Biochemist: The target is the DUF2490 domain-containing protein from Marinicaulis flavus.

Target sequence: MRLEQRGRIKIFMQSFFAIRVRFFGFCACALAGFMIAAPAQAAEHDAQVWTTAAAKLRLDEDWALNLEAQGRFGDDVQRLNETQFKASVLRRVGPGLKIGAGYGHMIKNRAGGPDRHENRIWQELAWKPETGIKTSLSFRTRVEQRIIAGDTGWRVRSRLKATRPLGEGASLYAYGSEEAFFFLNDADWGARSGFDQSRIGAGLGWRFSQMASLEAGYLNRFKPAPDTEDKMNHIIALTVVLRP

Starting minibinder: MDDEEREDRIEENVAELVRLHFEMNALARQRRAGGSGDEDIEAELRAVQRAYLRVLAEVARSA

Here is the predicted structure of the unmutated complex.
Amino acid sequence: MRLEQRGRIKIFMQSFFAIRVRFFGFCACALAGFMIAAPAQAAEHDAQVWTTAAAKLRLDEDWALNLEAQGRFGDDVQRLNETQFKASVLRRVGPGLKIGAGYGHMIKNRAGGPDRHENRIWQELAWKPETGIKTSLSFRTRVEQRIIAGDTGWRVRSRLKATRPLGEGASLYAYGSEEAFFFLNDADWGARSGFDQSRIGAGLGWRFSQMASLEAGYLNRFKPAPDTEDKMNHIIALTVVLRP
Amino acid sequence: MDDEEREDRIEENVAELVRLHFEMNALARQRRAGGSGDEDIEAELRAVQRAYLRVLAEVARSA
Repeated sequence: MRLEQRGRIKIFMQSFFAIRVRFFGFCACALAGFMIAAPAQAAEHDAQVWTTAAAKLRLDEDWALNLEAQGRFGDDVQRLNETQFKASVLRRVGPGLKIGAGYGHMIKNRAGGPDRHENRIWQELAWKPETGIKTSLSFRTRVEQRIIAGDTGWRVRSRLKATRPLGEGASLYAYGSEEAFFFLNDADWGARSGFDQSRIGAGLGWRFSQMASLEAGYLNRFKPAPDTEDKMNHIIALTVVLRP
Repeated sequence: MDDEEREDRIEENVAELVRLHFEMNALARQRRAGGSGDEDIEAELRAVQRAYLRVLAEVARSA
């Protein structure tokens, strides 16, 4: 191979890495959050696994039904701390734009104590714009009513998720996500008005059929607590999504 | 134009969103009961929260 041709191959490879690094800059920030949070600080750190099964059912051109079940293993992945069941209905109201409402039930299992039950209702805006580029963007905002022991906390949460195929026509993709949570009021069970928590993550996905995908990644969850120790969760997130 | 330029603007806005994400976390860690700085930190946190929401909307508009 002549030296000139070898030099062009190097430049071509460097250009490809530069283009991919732009998208992976978002993913790298999620990993940097893990590295920054790993030193001992005034935060309580916990290793967790979250397992999620979701079904996204297109009822017709305008209506969809989403079902979700999630289990969260905490205390260094030794205990099933929480289960969640969610159902929502969404209506298409424009190009890539949906509104909807949902209901969920969450059960927190406490060691040595009674389970805590939550009923949650939400209103949702979901938007998946047509970007014209390989990176897909998905926006989701929910206004939630979290009802625990007869008291209600009102919470707004907004998530951005980005996905990009790893090659032309590839079923393997990378993703990154960021979500922030804000309470609108105080509630007796512990909701406090203002910043509630943040999540940032990155991972890989595999569309192993036209109706099913699998995702695995890292999720960093930070939850400040002005009156108690802040919480930092390091999560391996495993998700299966069915779109029958 | 435009696909490369639009992707650059999206990336720039997403990078700013991530910076604000970690700034909110940092301010929330500094927030403590007592002391004369607590109201200043709360005000700064609210300002960063507003900036976060504005940048999120800009990511949406640039898409």

Structural biologist: All structures and binding effects here are computed predictions, with no experimental measurements behind them.

Biochemist: What does N25Q do in the binder's first helix?

Structural biologist: Predicted binding is greatly reduced. Like Asn25, the longer glutamine hydrogen-bonds to target Ser198 and rests against Phe222. Elsewhere, binder Glu11 loses its salt bridge to target Arg22, and binder Tyr52 leaves target Phe182. The extra length may shift the binder, though the local contacts don't explain the drop.

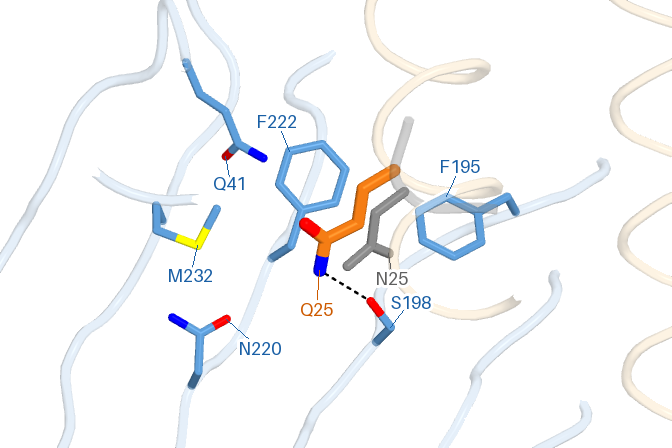
N25Q near target Ser198 and Phe222, with the old side chain gray, the new one orange and target residues blue. Only one of the repeated predictions is pictured each time, with dashes for its possible hydrogen bonds; the text follows the consensus of the predictions, so the two can differ.

Biochemist: And H21Q, a helical turn earlier?

Structural biologist: It ranks far worse. His21 hydrogen-bonds to target Glu178 and Ser198 and lies against Arg199 and Ile200. Glutamine still touches Glu178 and Ile200 and bonds to the Glu179 backbone, but loses both original hydrogen bonds and the Arg199 contact. A flexible amide seems a poor substitute for the flat ring.

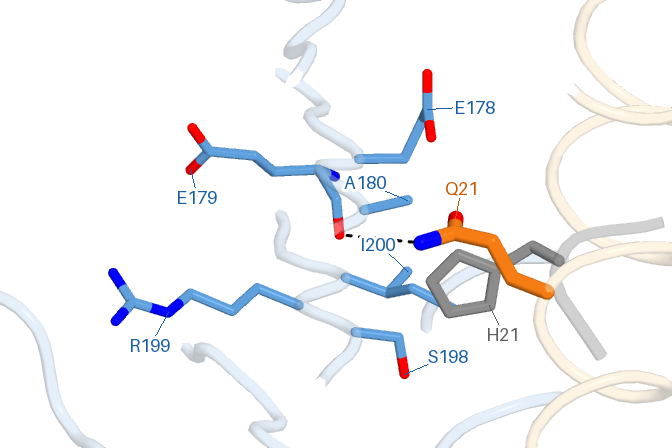
H21Q with target Glu178, Glu179, Ser198, Arg199 and Ile200.

Biochemist: How about A60K, in the second helix?

Structural biologist: This variant ranks far worse and cannot be placed reliably on the target. Ala60 sits against target Trp127 and Phe139, where a long, charged side chain probably has too little room.

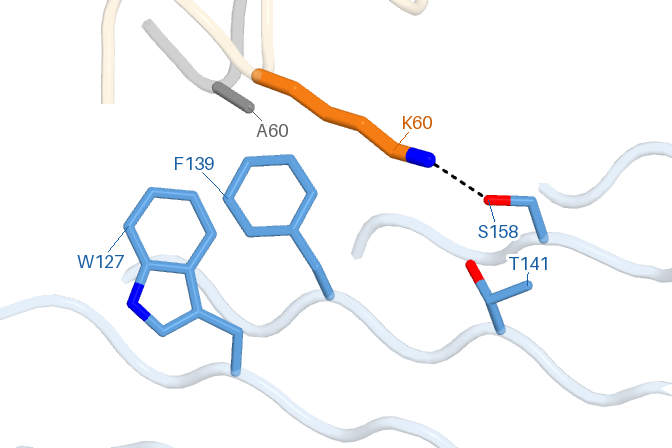
A60K beside target Trp127 and Phe139.

Biochemist: What happens with L17V, in the first helix?

Structural biologist: Predicted binding is improved, and this becomes the baseline. Leu17 only grazes target Leu160 and Glu178. Valine settles against Glu178, while binder Leu56 gains contact with target Leu160. The shorter side chain may let both helices seat more closely.

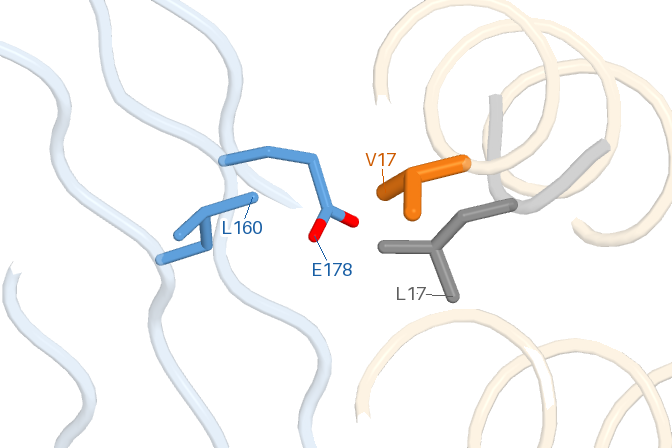
L17V with target Leu160 and Glu178.

Biochemist: How does N25Q fare with Val17 in place?

Structural biologist: It ranks worse than the new baseline. Glutamine keeps target Phe222 but this time loses the Ser198 hydrogen bond. Binder Val14 and Phe22 also lose contact with target Phe26 and Gly33, respectively. Again, the longer amide appears to disturb distant contacts.

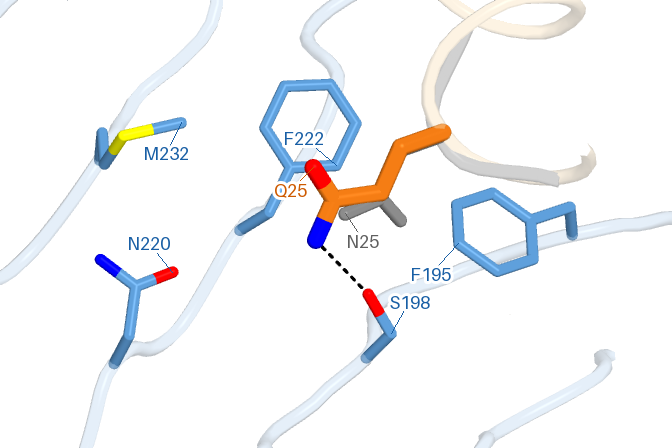
N25Q near target Phe195, Ser198 and Phe222.

Biochemist: What about E11D, earlier in that helix?

Structural biologist: Predicted binding is essentially unchanged, so Glu11 stays. Both acids lie against target Arg22, and aspartate adds Val21. Elsewhere, target Arg192 forms a salt bridge with binder Glu42 but also nears the like-charged binder Arg31, effects that may cancel.

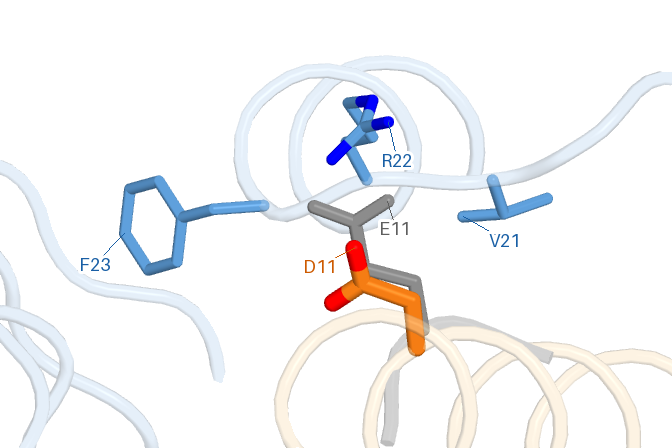
E11D with target Val21, Arg22 and Phe23.

Biochemist: And removing a charge with E7Q?

Structural biologist: The variant ranks about the same and is not kept. Glutamine preserves the contact with target Ile133 but gives up Glu7's salt bridge to Arg164. That ion pair apparently contributes little, as is common when water competes for the charges.

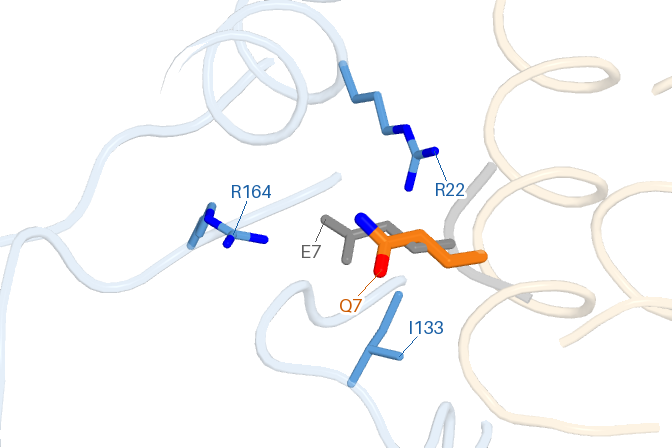
E7Q with target Ile133 and Arg164.

Biochemist: What does N25T do?

Structural biologist: It sharply reduces predicted binding, leaving the binder's position uncertain. Threonine is polar, but it branches close to the backbone and may be unable to reach target Ser198 and Phe222 as asparagine does.

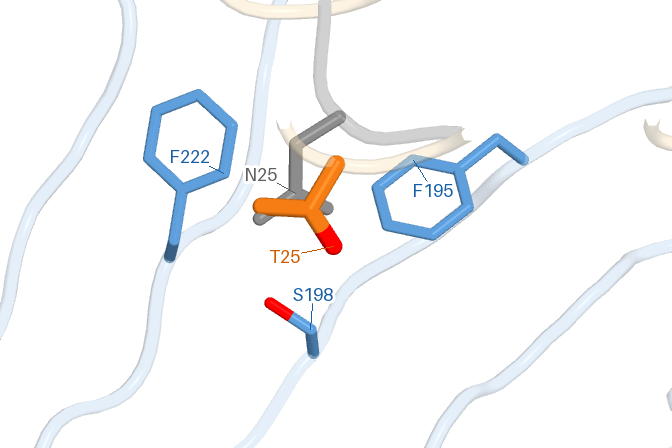
N25T near target Phe195, Ser198 and Phe222.

Biochemist: What comes of H21Q on the Val17 baseline?

Structural biologist: It ranks far worse here too. Glutamine retains histidine's hydrogen bond to target Glu178 and bonds to the Glu179 backbone, while binder Glu7 gains a bond to target Thr135. Yet position 21 again loses Ser198 and Arg199, suggesting that the ring's fit matters beyond its hydrogen bonding.

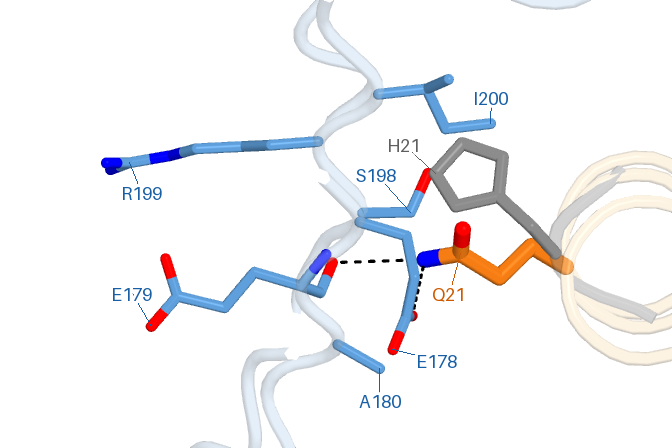
H21Q among target Glu178, Glu179, Ser198 and Arg199.

Biochemist: What about L56S, in the second helix?

Structural biologist: Predicted binding holds about level, and the baseline stands. Leu56 leans on target Leu160, whereas serine only brushes Phe139. Binder His21 loses some packing against target Glu178 and Ile200, and binder Phe22 picks up target Cys29. Leucine's hydrophobic contact seems dispensable.

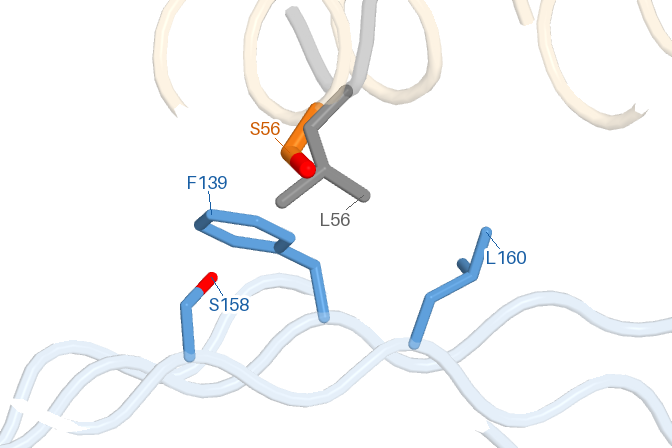
L56S with target Phe139, Ser158 and Leu160.

Biochemist: And L56K at the same position?

Structural biologist: That ranks better and becomes the baseline, with Val17 retained. Lysine trades the Leu160 contact for a salt bridge to target Glu178 and hydrogen bonds to Ser158's side chain and backbone. Binder Tyr52 gains a bond to the target Ala180 backbone, although binder His21 loses packing against Glu178. Lysine's reach and charge probably recruit polar partners that neither leucine nor serine engages.

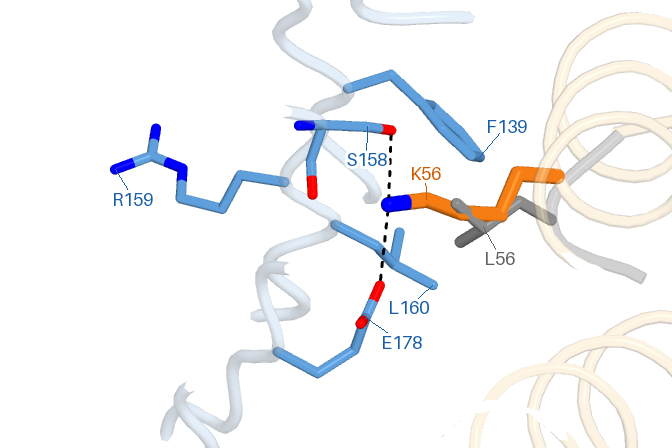
L56K with target Ser158, Leu160 and Glu178.

Biochemist: How does V18L do in the first helix?

Structural biologist: It leaves predicted binding roughly unchanged, so Val18 remains. Both residues touch target Phe26, and leucine also reaches Glu178. Binder His21 regains packing against Glu178 but loses target Arg199. The added bulk seems to rearrange contacts without net benefit.

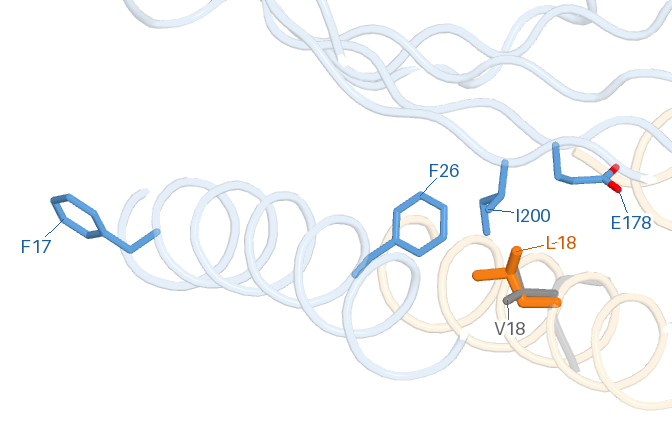
V18L with target Phe26, Glu178 and Ile200.

Biochemist: And A63V, at the binder's C-terminus?

Structural biologist: The ranking hardly moves, and alanine stays. Valine keeps the contact with target Pro129 and adds Thr131. A little more surface between a chain end and a target loop probably counts for little, since both can be mobile.

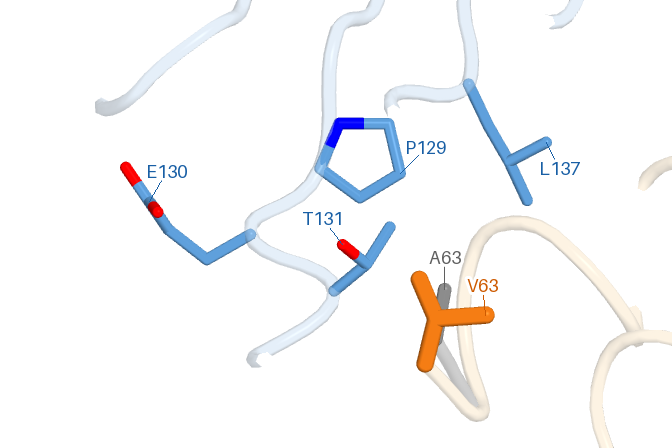
A63V beside target Pro129 and Thr131.

Biochemist: What does an aromatic replacement, N25Y, do?

Structural biologist: Predicted binding is reduced. Tyrosine lies against target Phe222 and Met232 but lacks asparagine's bond to Ser198. Binder His21 bonds to that serine instead and loses target Arg199, and new contacts elsewhere don't compensate. Together with glutamine and threonine, this suggests the site suits asparagine's particular size and shape.

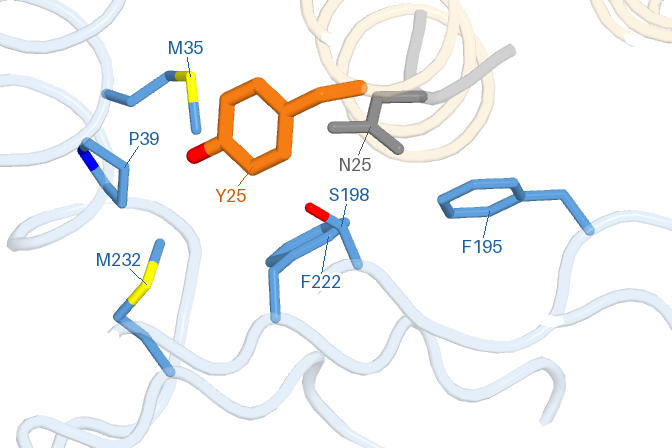
N25Y with target Ser198, Phe222 and Met232.

Biochemist: What about Y52T, in the second helix?

Structural biologist: It ranks far worse, with no dependable model of the complex. Tyr52 hydrogen-bonds to target Glu178 and the backbones of Ser158 and Ala180, while nestling against Glu178, Ala180 and Phe182. Threonine also has a hydroxyl, but presumably lacks the reach and ring surface to do both jobs.

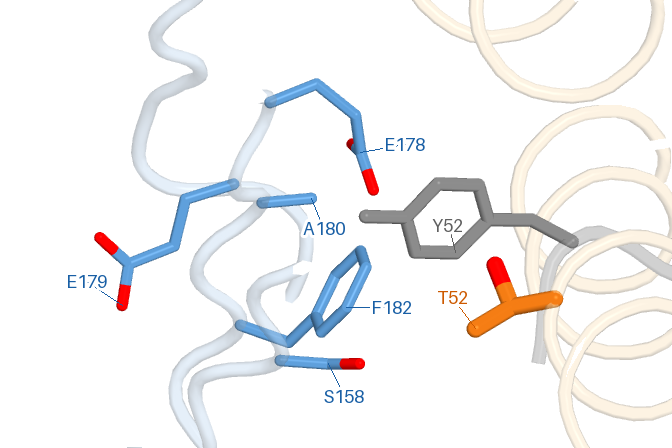
Y52T overlaid on the baseline pose, with target Ser158, Glu178, Ala180 and Phe182.

Biochemist: And R29K, toward the end of the first helix?

Structural biologist: Predicted binding is about the same, so Arg29 is retained. Arginine touches target Gln41 and Phe222, while lysine keeps only Phe222, and binder Arg6 gains contact with target Ile133. Either long side chain seems able to cover the phenylalanine.

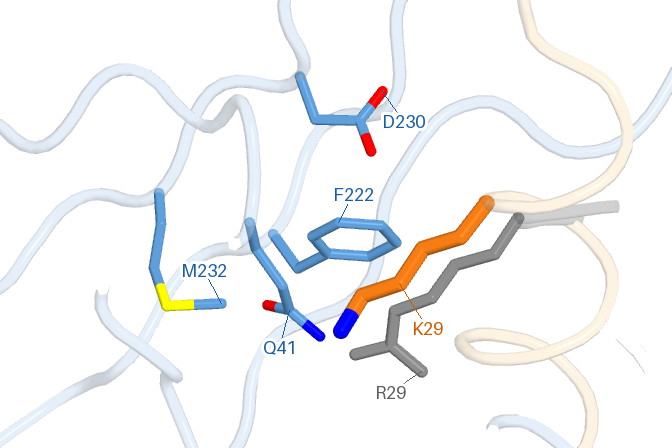
R29K with target Gln41 and Phe222.

Biochemist: How does M24D fare in that helix?

Structural biologist: Predicted binding is heavily reduced, and no clear binding arrangement emerges. Met24 rests against target Phe182 and Phe195, which suit its flexible, nonpolar side chain. Aspartate would likely remove that packing and put a poorly hydrated charge beside the rings.

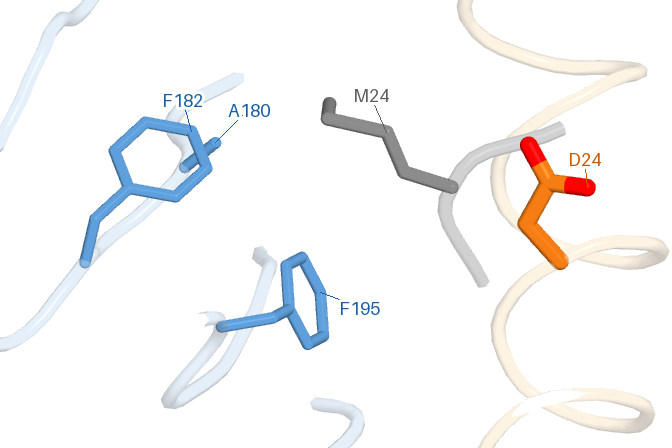
M24D overlaid on the baseline pose, with target Phe182 and Phe195.

Biochemist: And R6T, near the N-terminus?

Structural biologist: It ranks about level with the baseline and is not adopted. Arg6 only skims target Thr131 and Ile133, and threonine keeps a faint contact with Thr131, so there is apparently little to lose.

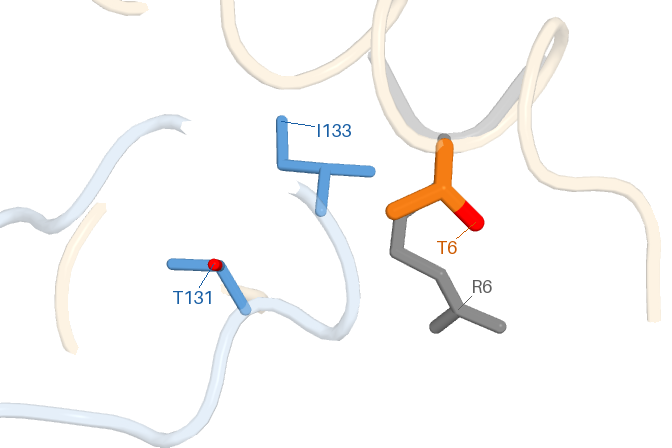
R6T near target Thr131 and Ile133.

Biochemist: Which design is best overall?

Structural biologist: The one carrying L17V and L56K. It ranks far better than the start, and its interface is confidently predicted.

Final sequence: MDDEEREDRIEENVAEVVRLHFEMNALARQRRAGGSGDEDIEAELRAVQRAYLRVKAEVARSA

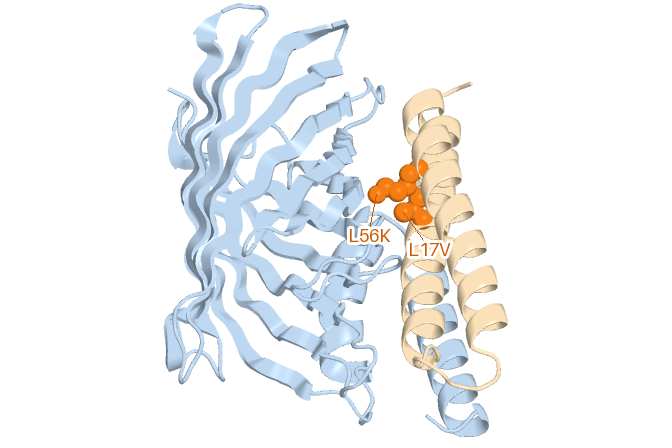
The final complex, with the target pale blue, the binder pale orange and side chains that differ from the start as orange spheres.

Biochemist: So what does this target want from a binder?

Structural biologist: The predictions favor a polar network around target Glu178: a histidine ring at binder position 21, a long aromatic hydrogen bonder in Tyr52, and a far-reaching positive charge in Lys56, with compact Val17 alongside. They also favor Asn25 at target Ser198 and Phe222, nonpolar Met24 against target Phe182 and Phe195, and small Ala60 beside target Trp127 and Phe139.

Binder positions 6, 7, 11, 18, 29 and 63 tolerate the replacements tried, without predicted gain. The changes to avoid are glutamine at 21, a longer, branched or aromatic side chain at 25, a short one at 52, an acid at 24 and a bulky charge at 60.